Exploring a nanobody interface with a Nudix hydrolase domain-containing protein

The target is a Nudix hydrolase domain-containing protein from Candidatus Woesearchaeota: MRRSVAVIIHDKGKVLFVRRSKFRKSLPGVWSLPAETIVEKEPISDAAERCAWHELGLKIKMGDLVDELQKDNGERLFFVTASIVEGEPRINTDEIEKICWAAPRDFLNDFKDKDNDLGDGLLHLKERLINIIPKN

The starting nanobody, numbered sequentially rather than by an antibody scheme, is: EVQLVESGGGLVQAGGSLRLSCVASGITISDHFNAWYRQPPGNERDWVATIFDDKTRYADSVKGRFTVSRDNAKNTLYLQMNSLEPEDTATYYCWDFYAKIWGQGTLVTVSS

Modelled complex:
Amino acid sequence: MRRSVAVIIHDKGKVLFVRRSKFRKSLPGVWSLPAETIVEKEPISDAAERCAWHELGLKIKMGDLVDELQKDNGERLFFVTASIVEGEPRINTDEIEKICWAAPRDFLNDFKDKDNDLGDGLLHLKERLINIIPKN
Amino acid sequence: EVQLVESGGGLVQAGGSLRLSCVASGITISDHFNAWYRQPPGNERDWVATIFDDKTRYADSVKGRFTVSRDNAKNTLYLQMNSLEPEDTATYYCWDFYAKIWGQGTLVTVSS
């Protein structure tokens, strides 16, 4: 069974969102959380840390496992919180085209009634994302 | 061509030691996440150890006995295996998370 991790990287009440490249085969141009495939039985924390390094050039430390989604395609997606240990986020792969720091409430308000612009992970979390990270 | 080539496997008595090597060619692995996995006969492949920068993690079953390391000048990943047990018998594979490739594997047989 394929397993993946989506990483809720937070800082000062904001979450780091990414927009998938318009050239991707799945969900081109939609906003999502940074995500990475878990290779076989590796620890989820390794996959999360690798995700931040590969996509954003960030060193992070995983916090809590906060949610899961069983997707229709057979994939199991884990959601973890993470804090920055070192670095500033930058686009570090051709798989993403934009990054955005935003408070979850503000981000979700900007995409109200725009579900087609959001990836499965964000649609699954929705307003719950507001309560997952520390407030302002 | 990007390749990972494992070596150093063999037959060893329980309590013994072996050092596995994995030489990478066609890529530079120095800033990558790299891992060792193993596949016991007739079983699924299991995660053994991961290295990134100077950080290492280990499966509980090998912690304290196995050490993963990397020599960036030789573009080589190592697994030092001490206090080997018959349960450590497996084909050992190295893995590069960026290139997403496996090596051919090297067989370790631990006899009692």

All structures and changes in binding described here are computed predictions, not measurements.

What happens with F97W? In the starting nanobody, our initial working design, F97 of the CDR3 loop rests against target V39, E42 and R50.

Result: The design is predicted to bind far worse. It has no reliable placement on the target, possibly because tryptophan's double ring is too bulky for this space.

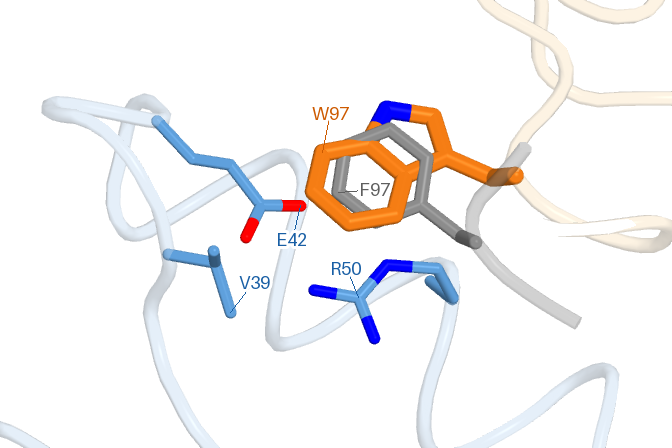
F97W beside target V39, E42 and R50, with the old side chain gray, the new one orange and target residues blue. The close-ups each come from a single predicted structure, whose polar contacts are dashed; the text goes by what most predictions agree on, which may be fewer bonds.

How does F33E fare? The binder's F33, in CDR1, lies against E49, R50 and W53 on a target helix.

Result: The mutation is predicted to be very damaging, and its contacts are uncertain. Glutamate probably gives up the ring's packing while bringing a negative charge near target E49.

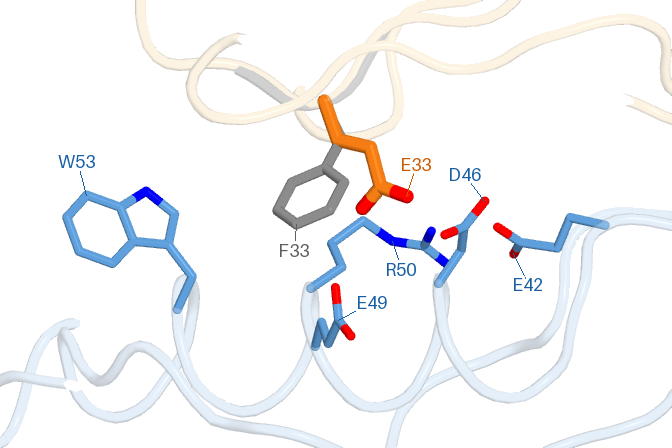
F33E overlaid on the working design's pose, near target E49, R50 and W53.

What about F97L? This puts a branched hydrocarbon in place of the ring that meets target V39, E42 and R50.

Result: Predicted binding is much worse, with no dependable bound structure. Since tryptophan also fares badly, the site seems to need a particular shape as well as hydrophobicity.

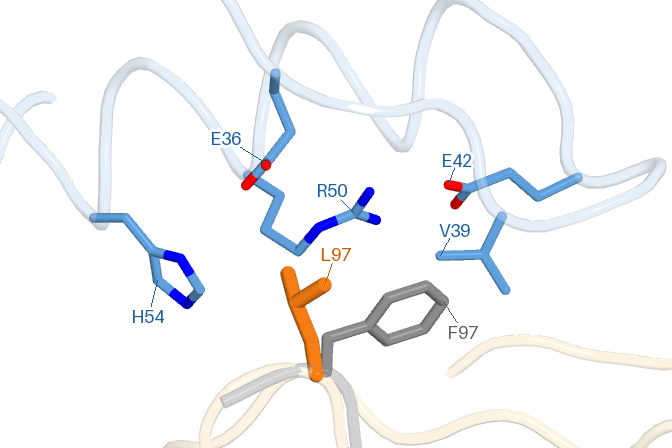
F97L overlaid on the working design's pose, near target V39, E42 and R50.

What does F52D do? In CDR2, the binder's F52 touches target W53 and K59.

Result: This design is predicted to bind far worse, and its position on the target is unresolved. Aspartate could in principle pair with K59, but that apparently cannot replace a ring's contact with W53.

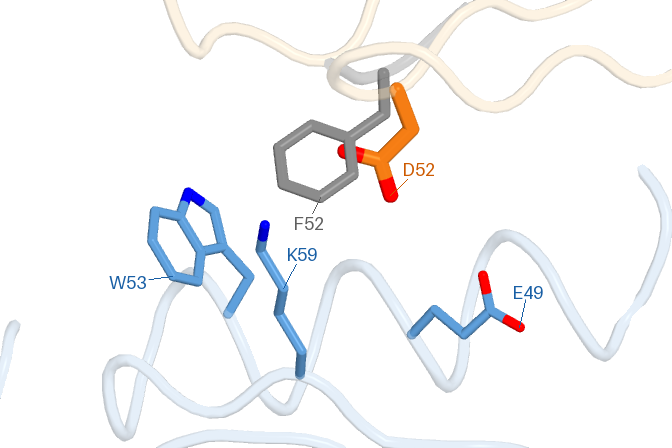
F52D overlaid on the working design's pose, near target E49, W53 and K59.

How does F33H/F97Q compare? Both original rings touch target R50, with binder F33 also meeting target E49 and W53, and binder F97 meeting target V39 and E42.

Result: The pair is predicted to be highly damaging. No clear binding arrangement emerges. More polar side chains may cover R50 less well, though the effects of the two mutations cannot be separated.

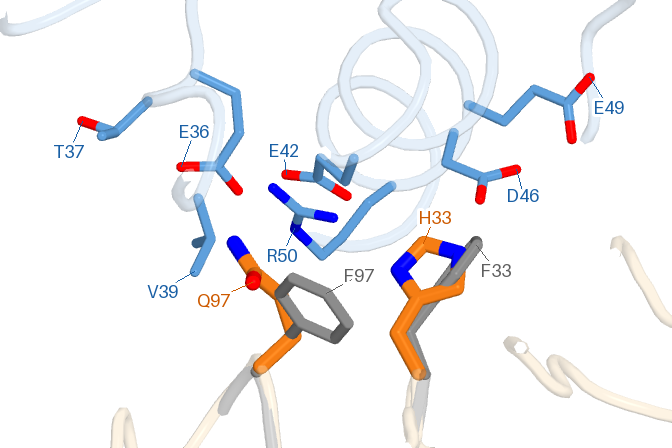
F33H/F97Q overlaid on the working design's pose, near target V39, E42, E49 and R50.

What follows from T50A/R57K in CDR2? Binder T50 hydrogen-bonds to target D46, while binder R57 forms salt bridges with target D46 and E49. Both also press against that aspartate.

Result: Binding is predicted to be far worse, and the new contacts cannot be assigned. Alanine lacks threonine's hydroxyl, and lysine keeps arginine's charge without its geometry, so either change could be responsible.

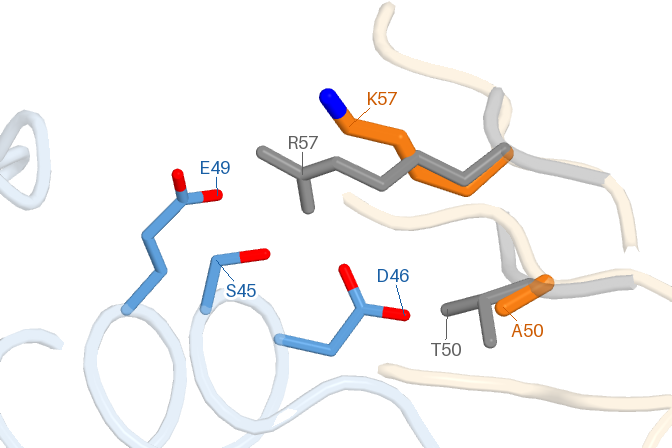
T50A/R57K overlaid on the working design's pose, near target S45, D46 and E49.

And what of T50K alone? It replaces the threonine that hydrogen-bonds to target D46 with a positively charged residue.

Result: Lysine is predicted to be very damaging, leaving the complex ill defined. Although its charge complements the aspartate, it may be too long for the space threonine occupies.

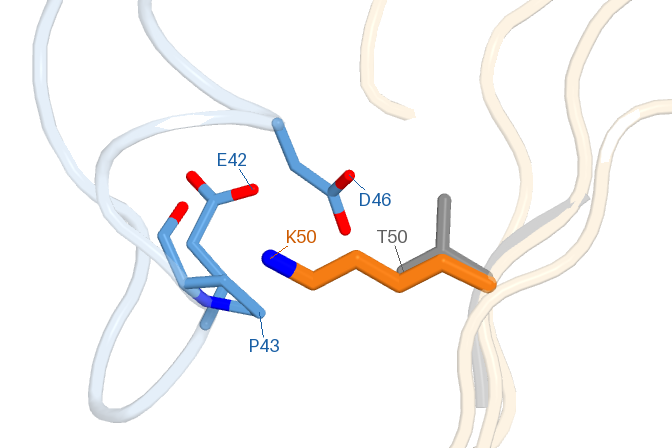
T50K overlaid on the working design's pose, near target E42, P43 and D46.

What is the effect of Y98G? The binder's Y98, in CDR3, leans on target H54.

Result: The design is predicted to bind worse, though the drop is smaller than the preceding ones. Its placement is uncertain, but glycine removes the ring and may also loosen the loop.

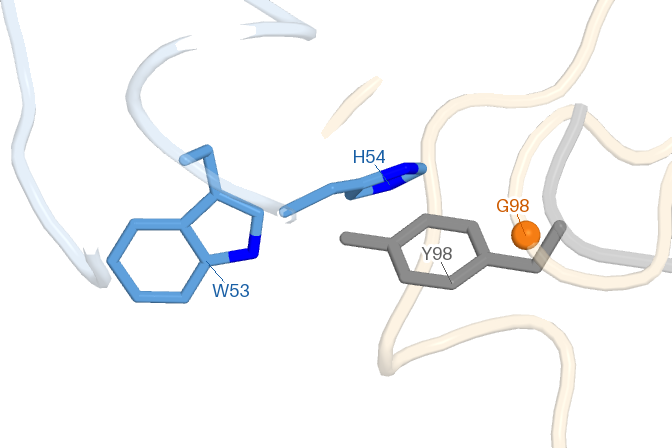
Y98G with target W53 and H54.

Where does F33N lead? A small, neutral amide replaces the ring lying against target E49, R50 and W53.

Result: Much worse binding is predicted, without a trustworthy bound structure. Asparagine adds no charge, which suggests that losing the ring is also a large part of the problem with F33E.

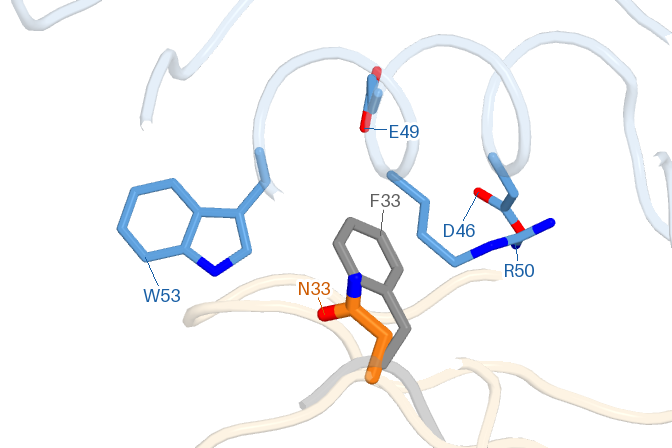
F33N overlaid on the working design's pose, near target E49, R50 and W53.

What does R57H change? The working design is still the starting nanobody, whose R57 makes salt bridges to target D46 and E49.

Result: This design is predicted to bind better and becomes the working design. H57 gives up the salt bridges, but hydrogen-bonds to target D46 and sits against both it and target P43. A compact ring that combines polar bonding with proline contact may suit the start of this helix better than a long, flexible arginine.

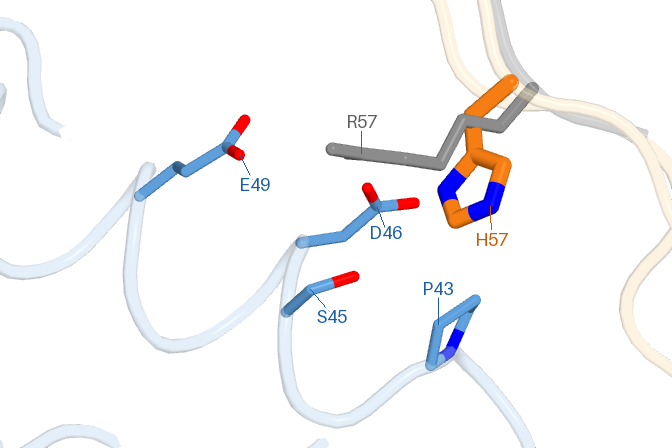
R57H with target P43, S45, D46 and E49.

How does Y98F fare on this background? With H57 in place, the binder's Y98 has no consistent contact with the target.

Result: The mutation is predicted to be advantageous and joins R57H in the working design. F98 nestles against target R50 and H54. Without the hydroxyl, the ring can probably settle there at a lower cost in shedding water.

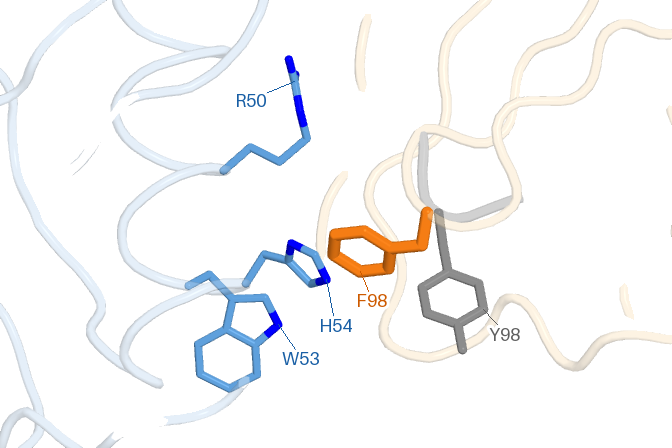
Y98F with target R50, W53 and H54.

What happens with F33Y/F97Y? Each ring gains a hydroxyl, the first beside target E49, R50 and W53, the second beside target V39, E42 and R50.

Result: The design is predicted to bind far worse than the working design and cannot be placed with confidence. One or both hydroxyls may lack room or a hydrogen-bond partner.

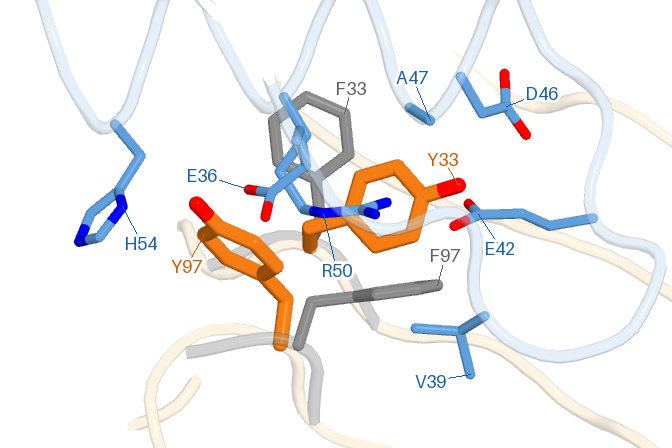
F33Y/F97Y overlaid on the working design's pose, near target V39, E42, D46 and R50.

What does the charge reversal D31K do? Binder D31, in CDR1, makes a backbone hydrogen bond to target W53 in the starting complex, but only grazes it in the working design.

Result: The reversal is predicted to be highly damaging, with no reliable structure to inspect. The faint original contact does not explain so large a loss.

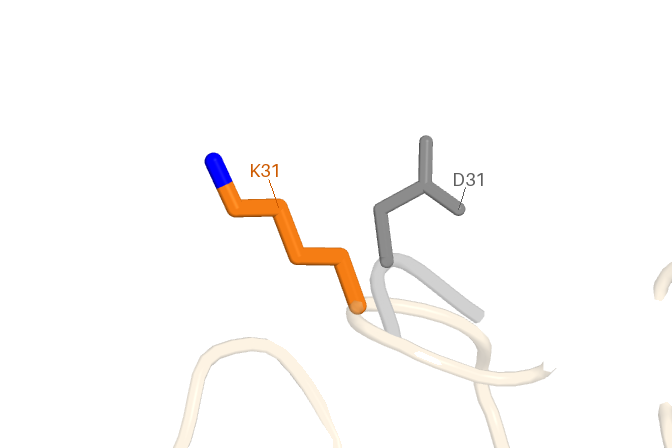
D31K overlaid on the working design's pose, with no target residue close enough to draw.

How about K55S/F97Y? Binder K55, in CDR2, forms a salt bridge with target E49, and binder F97 contacts target V39, E42 and R50.

Result: Predicted binding is far worse. Y97 keeps the same neighbors, but S55 makes no lasting contact. Elsewhere, binder H57 loses its packing against target D46, as does binder W102 against target V39. The missing salt bridge, a shift caused by the hydroxyl, or both could be responsible.

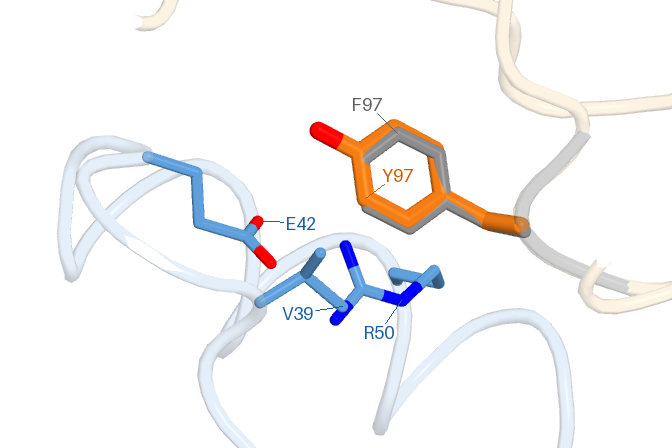
The F97Y mutation with target V39, E42 and R50.

What comes of F33W/N34L in CDR1? Binder F33 lies against target E49, R50 and W53, while binder N34 does not consistently touch the target.

Result: The pair is predicted to be advantageous and enters the working design. W33 contacts target E49 and R50 but not W53, and L34 makes no regular target contact. Binder T50 also stops packing against target D46, and binder D53 loses its salt bridge to target K59, so the contacts do not explain the gain. The broader ring may cover the helix better, or leucine may support the loop, but neither mutation is tested alone.

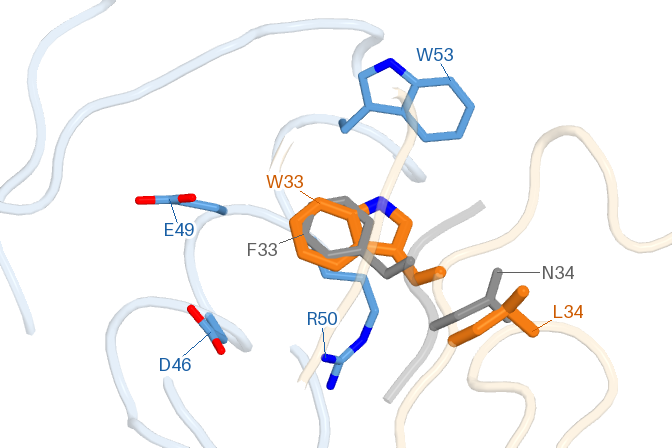
F33W/N34L with target D46, E49, R50 and W53.

The best design overall carries F33W/N34L/R57H/Y98F. It has a confidently modelled interface and is predicted to bind far better than the starting nanobody. Its sequence is: EVQLVESGGGLVQAGGSLRLSCVASGITISDHWLAWYRQPPGNERDWVATIFDDKTHYADSVKGRFTVSRDNAKNTLYLQMNSLEPEDTATYYCWDFFAKIWGQGTLVTVSS

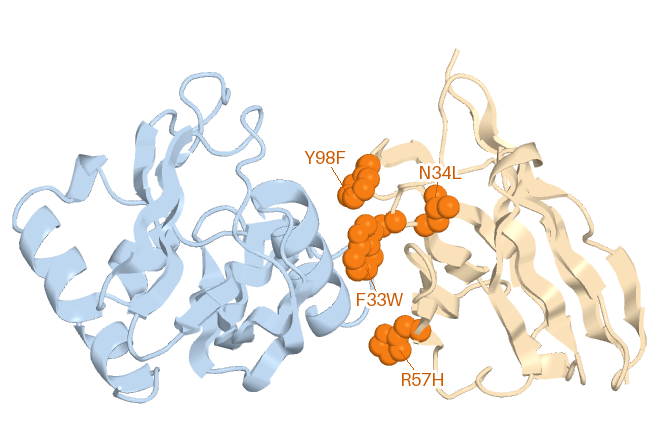
The final complex, with the target pale blue, the binder pale orange and the mutated side chains as orange spheres.

For this target, the predictions favor well-fitted aromatic rings along the helix bearing E49, R50, W53 and H54. On the binder, that means phenylalanine at 52, 97 and 98, and a large hydrophobic ring at 33, with tryptophan accompanied by L34 doing best. Histidine is favored at binder position 57, facing target P43 and D46, while binder K55 supplies a positive partner for target E49.

The rest of the modelled interface, which no mutation probes, holds the target loop from V39 to P43. Binder W47, W95 and W102 pack against it, Y37 hydrogen-bonds to its backbone, and the binder's E44, R45 and D46 pair with its charges.

The predictions argue against small polar residues at binder position 33, aspartate at 52, tryptophan or leucine at 97, glycine at 98, and lysine at 31 or 50. Tyrosine at 97 is also suspect, though it appears only in pairs. Even on this highly charged surface, they favor a close fit over simply adding an opposite charge.